Q: A glutamate with a leucine beside it sits in a helix of SdhE, an FAD assembly factor from Thiomicrorhabdus, and an antibody Fv is modelled against it. Here are the sequences.

Target: MNDMESQQSFEIWKKQMRFAAKRGNLETELLLVKFINQLQFYPQEDRQHLQQLLAQSDQDLFCWLLQASEHVDPACDDSIPAQFRSLIQQIKTVYLS

Starting Fv: VH: EVQLVESGGGLVQPGGSLRLSCAASEFTISFNLMSWVRQAPGKGLEWVSVIYIVGSTKYADSVKGRFTISRDNSKNTLYLQMNSLRAEDTGVYYCARMGSSESGYWGQGTLVTVSS VL: DIQMTQSPSSLSASVGDRVTITCQASQDVGDYLNWYQQKPGKAPKLLIFDATNLVTGVPSRFSASGSGTDFTFTISSLQPEDIATYYCHQFLKLPFTFGQGTRLEIK

A model of the two together, with the target as the first chain:
């Protein structure tokens, strides 16, 4: 498979993920879009994993990804499914950098 | 119903200070991306500042170092502290909840006049 | 900074005319673009969100299209209550810039 066809498939996947990131809370959406936009290559397992995270509810993603600095709820961190902990940390790191 | 009510505008001399307030009802300020937007008389809209849910703040270059956005969750109120005011800061200041889809909302504005 | 350039800056048209306003971004903003209507003495009102979507309750004569850098706002049949200034606004990248506005008047 040539690099141009692989890159086109990856860019199509990124567009699909940006659409999947749309939701009611704007900061949640912009946080997710920032992460998607900076991806250059992403293995198939990681692509499926991100797609699974994006399918979670707005309330869960808000709780896991965004906490106001003056209102921290430790139950939100405790509620993060183990399978998403590393991915959530990566997303937060990109957003806060 | 959602309401955003700005206050604290008025007449001030150049070099002076004002603090604008924006009281919110029917939603929690700290769970939303909040901005100040201004409009000089007869001119267009200009974004001024944003406070993110995570607490980070950002400013337009024209106000950086002089203006500070903040919020007080116990009063559900957004603030804009404006120092070292200049004539070009004159305008109506709007408080806005920035929203995805249809969830954005603007207040009615408060007038700031900087004049000797 | 992403520059948002609206055309035209002002426009005079008759009731029933089709009105078209364009907005060009200096960088790709995807569909993170809103259109606002501002009537004299009032706060801006959201008409179109995410480049193409009509806000619930806004008359169907309003529409918009585009993505990336080139955006179009259309009033299919101008009505007297449409006298206003119209703004495009990108909210992908700081600073969240507005177009300079298009003032629409009835002949």
């Amino acid at each position: 498979m040539n690099d141009m066809e692989s890159q086109q498939s990856f860019e199509i996947w990124k567009k699909q993920m940006r659409f999947a990131a749309k939701r009611g809370n704007l900061e949640t959406e912009l946080l997710l879009v920032k992460f998607i936009n900076q991806l250059q290559f992403y293995p198939q397992e990681d692509r499926q994993h991100l797609q699974q995270l994006l399918a979670q509810s707005d309330q869960d993603l808000f709780c896991w990804l965004l906490q106001a600095s003056e209102h921290v709820d430790p139950a939100c961190d405790d509620s993060i499914p183990a399978q998403f902990r590393s991915l959530i940390q990566q997303i937060k790191t990109v957003y806060l950098s | 119903e959602v309401q955003l009510v700005e206050s604290g505008g008025g007449l001030v001399q150049p070099g002076g200070s004002l603090r604008l307030s924006c009281a919110a009802s029917e939603f929690t300020i700290s769970f939303n991306l909040m901005s100040w937007v201004r409009q000089a008389p007869g001119k267009g809209l200009e974004w001024v500042s944003v406070i993110y849910i995570v607490g980070s703040t950002k400013y337009a270059d024209s106000v950086k170092g002089r203006f500070t956005i903040s919020r007080d969750n116990s009063k559900n109120t957004l603030y804009l502290q404006m120092n070292s005011l200049r004539a070009e800061d004159t305008g109506v200041y709007y408080c806005a909840r920035m929203g995805s889809s249809e969830s954005g909302y603007w207040g009615q504005g408060t007038l700031v006049t900087v004049s000797s | 900074d992403i520059q948002m350039t609206q055309s035209p800056s002002s426009l005079s048209a008759s009731v029933g005319d089709r009105v078209t306003i364009t907005c060009q971004a200096s960088q790709d903003v995807g569909d993170y673009l809103n259109w606002y209507q501002q009537k004299p003495g009032k706060a801006p009102k959201l008409l179109i969100f995410d480049a193409t979507n009509l806000v619930t309750g806004v008359p169907s004569r309003f529409s918009a299209s585009g993505s990336g850098t080139d955006f179009t706002f259309t009033i299919s049949s101008l009505q007297p209550e449409d006298i206003a200034t119209y703004y495009c606004h990108q909210f992908l990248k700081l600073p969240f810039t507005f177009g300079q506005g298009t003032r629409l008047e009835i002949k």

How are substitutions judged?

A: Nothing is measured: the structures are computed, and every effect on binding is a call based on the predicted interface. Each step is compared with the template, the best design so far. H: and L: mark the antibody's heavy and light chains, numbered sequentially along each. Unprefixed residues, such as that glutamate, Glu27, and its neighbour Leu26, belong to the target.

Q: H:Val54 in CDR-H2 rests against Leu66. True or false: H:Val54Arg costs predicted binding.

A: True, so the starting template stays. The variant has no reliable placement on the target. A long, charged side chain may be hard to accommodate in these surroundings.

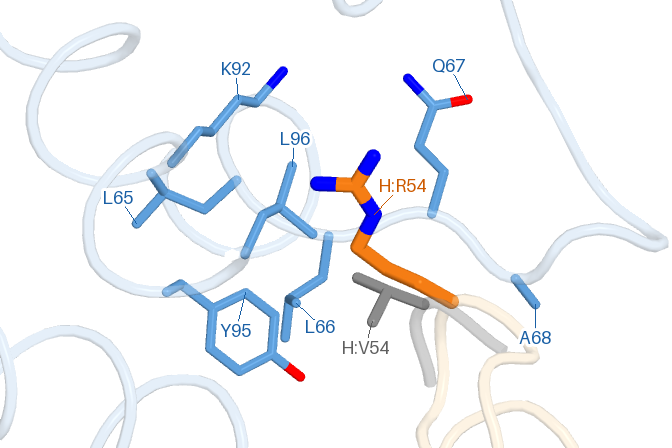
H:Val54Arg near Leu66, Lys92 and Tyr95, with the old side chain gray, the new one orange and target residues blue. Only one of the repeated predictions is pictured each time, with dashes for its possible hydrogen bonds; only those that persist from model to model count as bonds in the text.

Q: H:Phe31 in CDR-H1 lies against Phe62, and its backbone hydrogen-bonds to Asn25. How does H:Phe31Leu rank?

A: About level in predicted binding, and it is not kept. Leucine still meets Phe62, though the hydrogen bond goes. An aromatic ring seems unnecessary here.

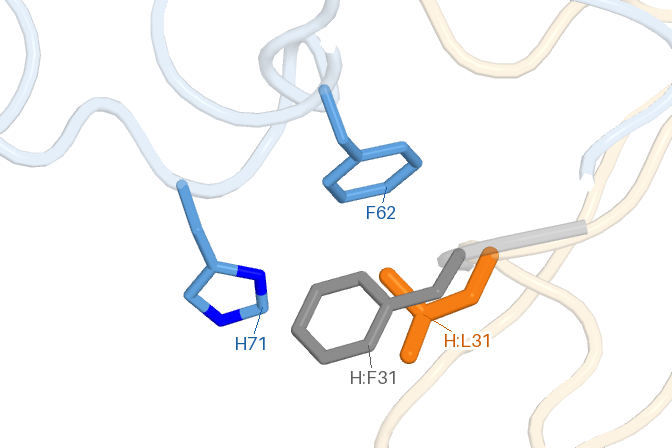
H:Phe31Leu beside Phe62 and His71.

Q: L:Tyr32 in CDR-L1 hydrogen-bonds to Glu29 and covers Glu29, Leu30 and Val33. Where does L:Tyr32Asp land?

A: Far below the template, with no dependable predicted complex. Aspartate probably fails twice over: it removes the ring from a hydrophobic patch and brings negative charge toward Glu29.

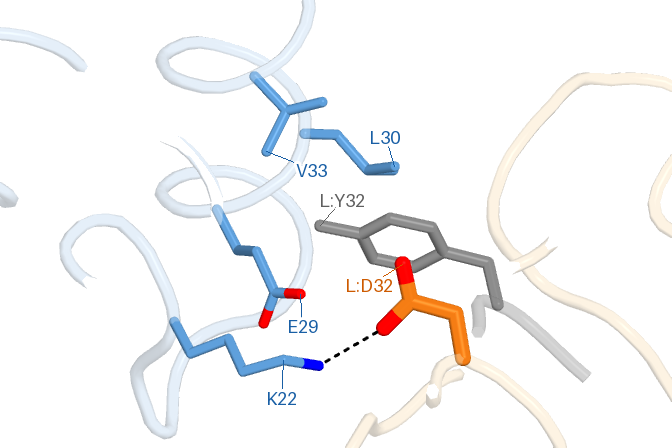
L:Tyr32Asp near Glu29, Leu30 and Val33.

Q: H:Val54 touches Leu66, and L:Asp31 forms a salt bridge with Lys22. Does H:Val54Ala + L:Asp31Pro make a better or worse binder?

A: A much worse one, by prediction, with no settled pose. Alanine offers less hydrophobic surface, while proline removes the charge and constrains the backbone. Either could be responsible.

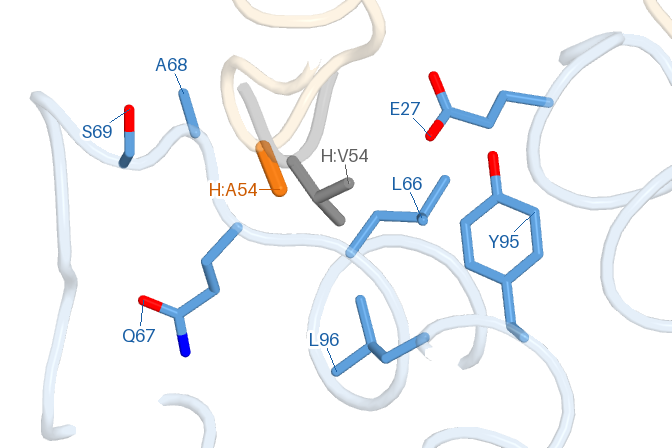
H:Val54Ala near Leu66 and Gln67, overlaid on the template's pose.

Q: H:Tyr52 contacts Glu27 and Tyr95, and H:Val54 meets Leu66. In CDR-H3, H:Gly99 grazes Leu26 and H:Ser100 hydrogen-bonds to Glu29. Does H:Tyr52Val + H:Val54Ile + H:Gly99Leu + H:Ser100Asp weaken the hold?

A: Yes, the predicted hold is much weaker and the placement uncertain. Aspartate facing Glu29 could be repelled, but no substitution is isolated.

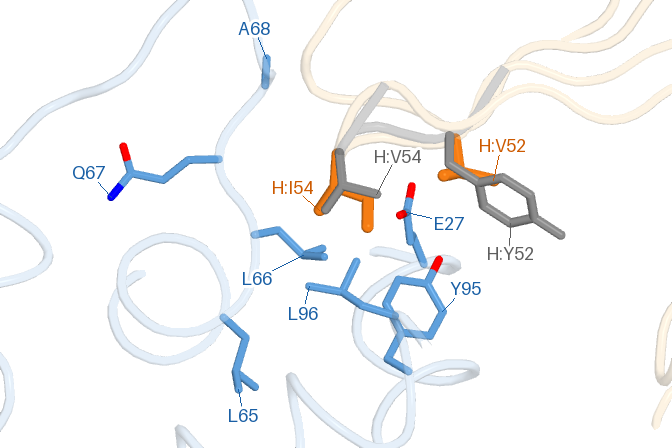
H:Tyr52Val and H:Val54Ile near Glu27, Leu66 and Tyr95, overlaid on the template's pose.

Q: H:Gly99 only brushes Leu26. True or false: H:Gly99Asn costs binding.

A: False; predicted binding is retained, and the template stands. Asparagine brushes Leu26 just as lightly, while H:Leu33 loses touch with that residue. The position apparently tolerates a modest polar side chain.

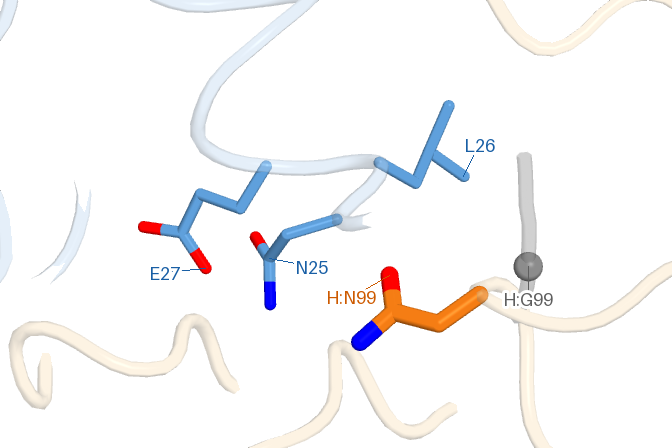
H:Gly99Asn near Asn25, Leu26 and Glu27.

Q: H:Phe31 meets Asn25 and Phe62. H:Ile53 touches Glu27, Phe62 and Leu66, its backbone hydrogen-bonding to Glu27. H:Met98 skims Leu26, and L:Lys93 has no lasting contact. How does H:Phe31Asn + H:Ile53Val + H:Met98Phe + L:Lys93Glu rank?

A: Above the template in predicted binding, so all four carry forward. H:Asn31 and H:Val53 keep the backbone bonds and Phe62 contacts, with valine meeting Gln67 in place of Leu66. H:Phe98 still skims Leu26, and L:Glu93 has no steady partner. Elsewhere, L:Phe96 gains Leu26 and Leu30, H:Leu33 shifts from Leu26 to Glu27, and L:Tyr32 leaves Val33. A reseated interface may explain the gain, but no single substitution can claim it.

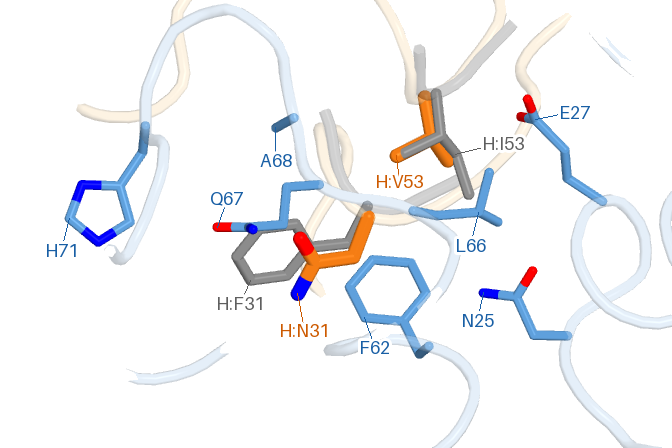
H:Ile53Val and H:Phe31Asn near Asn25, Glu27 and Phe62.

Q: H:Leu33 now leans on Glu27, and H:Ser103 is just within reach of Gly24. Where does H:Leu33Ile + H:Ser103Thr land?

A: Below the template in the predictions. Isoleucine keeps the Glu27 contact, while threonine has no steady partner. Both branch close to the backbone, which might disturb their loops, but the contacts explain little.

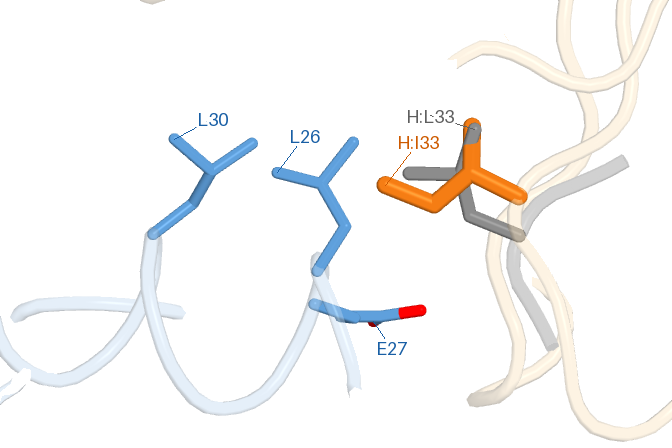
H:Leu33Ile near Leu26, Glu27 and Leu30.

Q: With H:Leu33 against Glu27 and H:Gly55 grazing Ser69, is H:Leu33His + H:Gly55Tyr better or worse?

A: Far worse, as predicted, with no trustworthy pose. Histidine brings polarity near Leu26, and tyrosine replaces a glycine that may help CDR-H2 turn. Their effects cannot be separated.

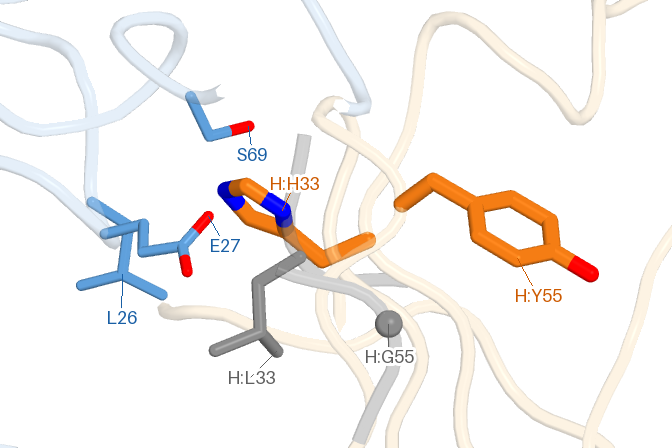
H:Leu33His and H:Gly55Tyr near Leu26, Glu27 and Ser69.

Q: L:Phe96 in CDR-L3 sits against Leu26 and Leu30. Does L:Phe96Trp loosen the hold?

A: Yes, the predicted hold is reduced. Tryptophan makes no lasting contact, and the hydrogen bonds from H:Asn31 to Asn25 and H:Ser100 to Glu29 disappear, although L:Tyr32 regains Val33. The larger ring probably fits poorly and shifts its neighbours.

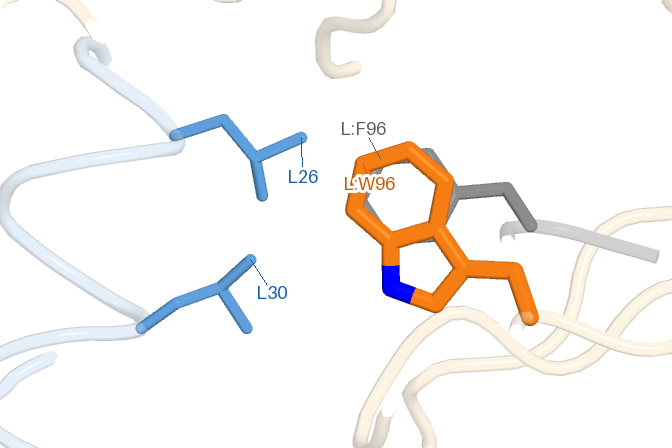
L:Phe96Trp beside Leu26 and Leu30.

Q: H:Ser30 skims Ala68 and Glu70, H:Asn31 engages Asn25 and Phe62, H:Asn32 brushes Asn25, and H:Ser100 bonds to Glu29. True or false: H:Ser30Leu + H:Asn31Ile + H:Asn32Gln + H:Ser100Tyr costs binding.

A: True, predicted binding falls. Yet leucine settles against Ala68 and Glu70, positions 31 and 32 keep their contacts, and tyrosine hydrogen-bonds to Glu29 and the Arg23 backbone. H:Val54 also gains a backbone bond with Ser69, and L:Tyr32 reaches Val33. L:Phe96 loses Leu26, which may matter, but added contacts evidently do not guarantee a better interface.

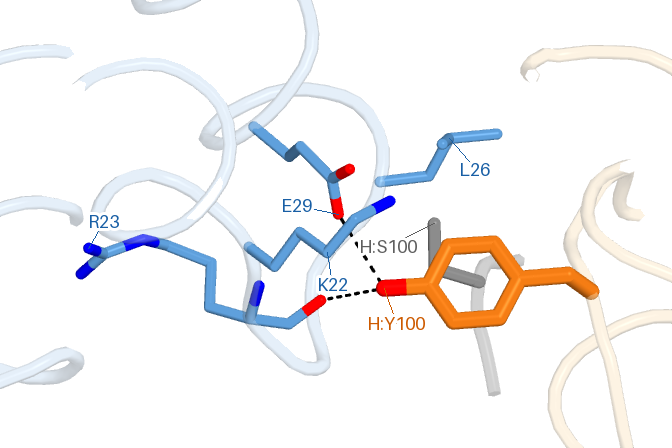
H:Ser100Tyr near Arg23, Leu26 and Glu29.

Q: In this template, H:Val54 only grazes Glu27, Leu66, Gln67 and Ser69. How does H:Val54Arg rank here?

A: Above the template in predicted binding, and it is adopted. Arginine lies against Leu66, despite the like charge of Lys92 nearby, and L:Tyr32 regains Val33. The same substitution hurt the starting design, so context matters. With valine now loosely engaged, a longer side chain plausibly has more to offer.

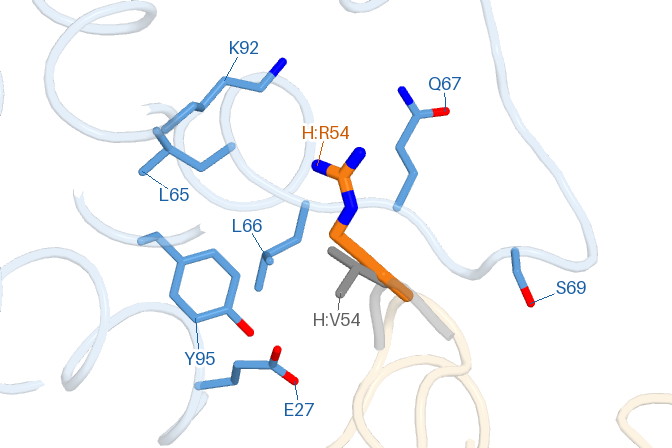
H:Val54Arg near Glu27, Leu66 and Lys92.

Q: H:Tyr52 rests on Glu27, and L:Phe91 on Leu26. Where does H:Tyr52Trp + L:Phe91Ile land?

A: Below the template, by prediction. Tryptophan adds Leu96 and isoleucine keeps Leu26, but L:Phe96 loses Leu26 and the L:Asp31 bridge to Lys22 breaks. H:Arg54 also parts from Lys92. Either change in shape could unsettle the fit.

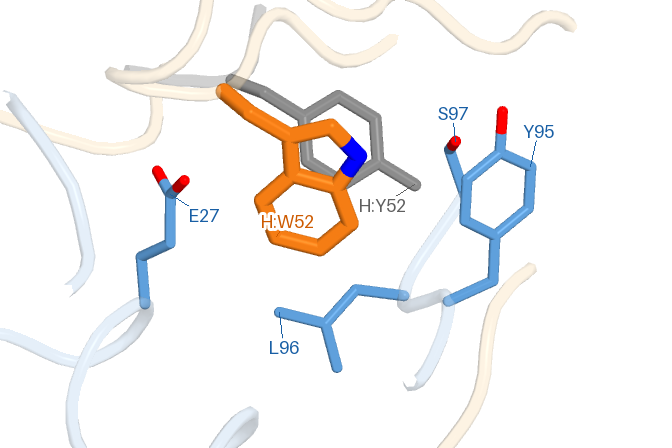
H:Tyr52Trp near Glu27, Tyr95 and Leu96.

Q: H:Ile29 in CDR-H1 has no steady contact with the target. Is H:Ile29Leu better or worse?

A: Worse in predicted binding. Leucine makes no contact either, and H:Arg54 merely moves clear of Lys92. The contacts do not explain the loss; isoleucine may support the loop from within.

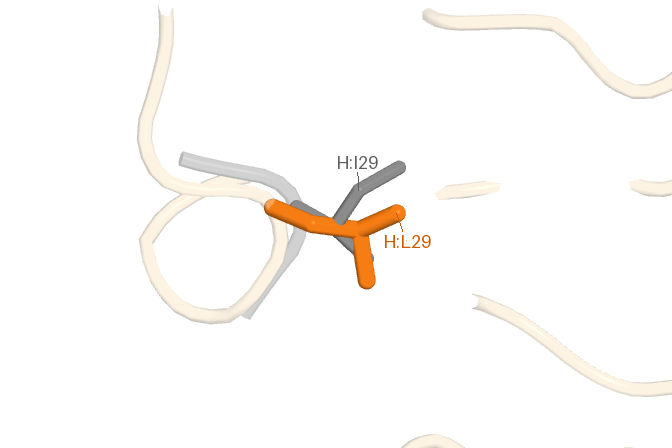
H:Ile29Leu, with no target residue close enough to draw.

Q: H:Val53 currently touches Glu27, Phe62 and Leu66, with a backbone bond to Glu27. Does H:Val53His reduce the hold?

A: Yes, the modelled hold weakens. The backbone bond survives, but histidine lies against Phe62, Leu66 and Gln67 and no longer against Glu27, while H:Leu33 regains Leu26. This largely hydrophobic spot probably suits an aliphatic side chain better than a polar ring.

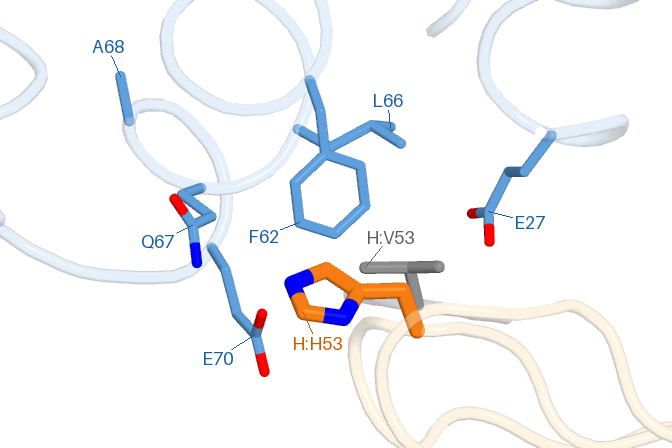
H:Val53His near Glu27, Phe62 and Leu66.

Q: H:Ser103 in CDR-H3 just reaches Gly24. True or false: H:Ser103Trp costs binding.

A: True, according to the prediction. Tryptophan presses against Gly24, and H:Arg54 leaves Lys92 and meets Tyr95. Nothing there clearly accounts for the drop, though the bulk may strain the loop.

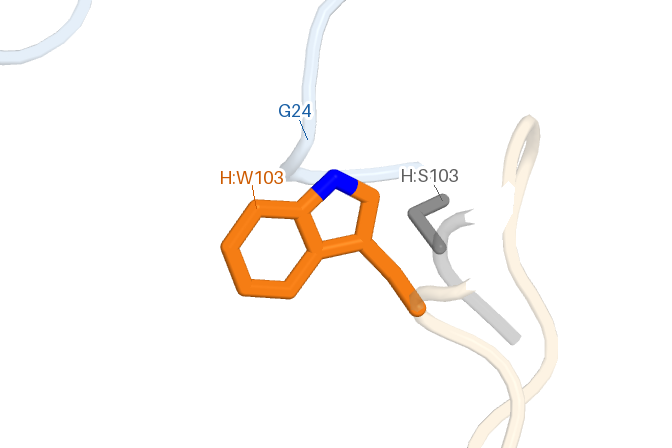
H:Ser103Trp beside Gly24.

Q: H:Tyr52 and H:Val53 meet Glu27, the valine also touching Phe62 and Leu66. H:Gly55 skims Ser69, and L:Tyr32 spans Glu29, Leu30 and Val33. How does H:Tyr52Leu + H:Val53Lys + H:Gly55Thr + L:Tyr32Met rank?

A: Far below the template in predicted binding, with no reliable placement. Lysine puts charge into a hydrophobic spot, and methionine cannot reproduce tyrosine's bond to Glu29. Both are plausible causes, but neither is isolated.

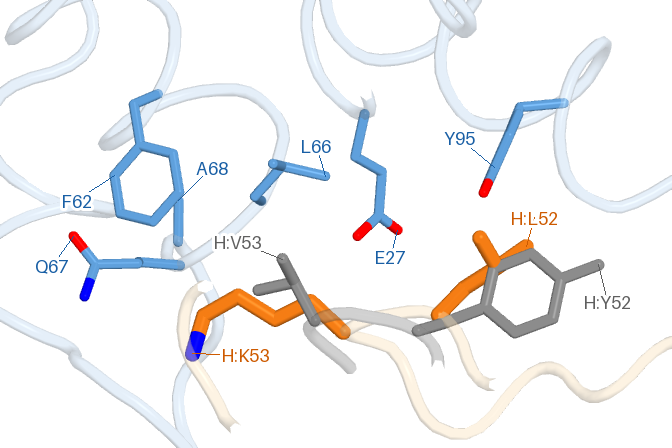
H:Val53Lys and H:Tyr52Leu near Glu27, Phe62 and Leu66.

Q: H:Tyr52 lies against Glu27, and H:Gly99 brushes Leu26. Where does H:Tyr52Ser + H:Gly99Ser land?

A: Above the template in predicted binding, and both are kept. The serines only graze Glu27 and Leu26, respectively. However, H:Arg54 now hydrogen-bonds to the backbones of Lys92 and Val94, free of the like-charge clash, and L:Glu93 forms a salt bridge with Lys34. L:Asp31 loses Lys22, and L:Phe96 loses Leu26. Removing the ring may give arginine room, though the serines are not tested separately.

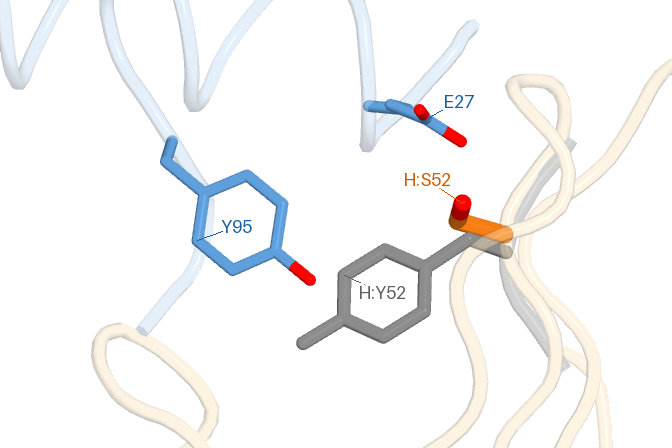
H:Tyr52Ser near Glu27 and Tyr95.

Q: Which design is best overall?

A: That one, with a confidently modelled interface and far better predicted binding than the start. It carries H:Phe31Asn + H:Tyr52Ser + H:Ile53Val + H:Val54Arg + H:Met98Phe + H:Gly99Ser + L:Lys93Glu.

Final Fv: VH: EVQLVESGGGLVQPGGSLRLSCAASEFTISNNLMSWVRQAPGKGLEWVSVISVRGSTKYADSVKGRFTISRDNSKNTLYLQMNSLRAEDTGVYYCARFSSSESGYWGQGTLVTVSS VL: DIQMTQSPSSLSASVGDRVTITCQASQDVGDYLNWYQQKPGKAPKLLIFDATNLVTGVPSRFSASGSGTDFTFTISSLQPEDIATYYCHQFLELPFTFGQGTRLEIK

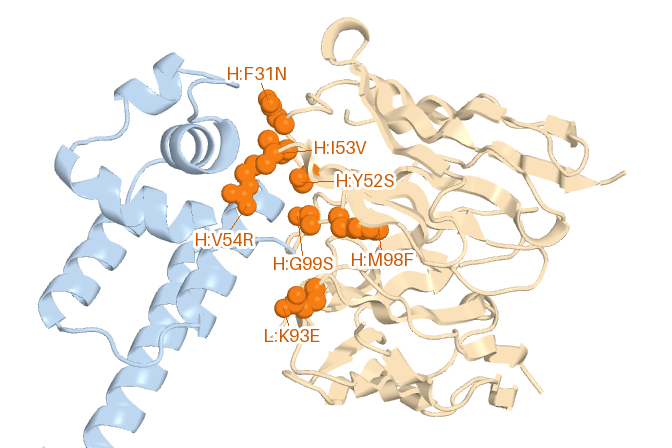
The final complex, with the target pale blue, the binder pale orange and side chains that differ from the start as orange spheres.

Q: What does this target want from a binder?

A: The predictions favor surrounding Glu27 with H:Leu33, the backbone of position H:53 and a salt bridge from H:Arg54. That arginine also touches Leu31 and Leu66 and bonds to the target's backbone, but its benefit depends on the surrounding residues. H:53 suits a compact aliphatic side chain against Phe62 and Leu66, whereas H:31 seems more permissive.

Glu29 takes hydrogen bonds from H:Ser100 and L:Tyr32, whose ring covers Leu30 and Val33, while L:Phe91 covers Leu26. Acidic L:Asp50 and L:Glu93 pair with Lys22 and Lys34. At the target's tail, H:Ser56 bonds to Tyr95, H:Lys58 bonds to the Ser97 backbone, and L:Leu94 rests against Leu96 and Ser97.

The predictions disfavor aspartate at L:32, histidine at H:53, tryptophan at L:96 or H:103, and even leucine at H:29. They favor side chains that fit and leave their neighbours' polar bonds intact over bulk added for extra contact.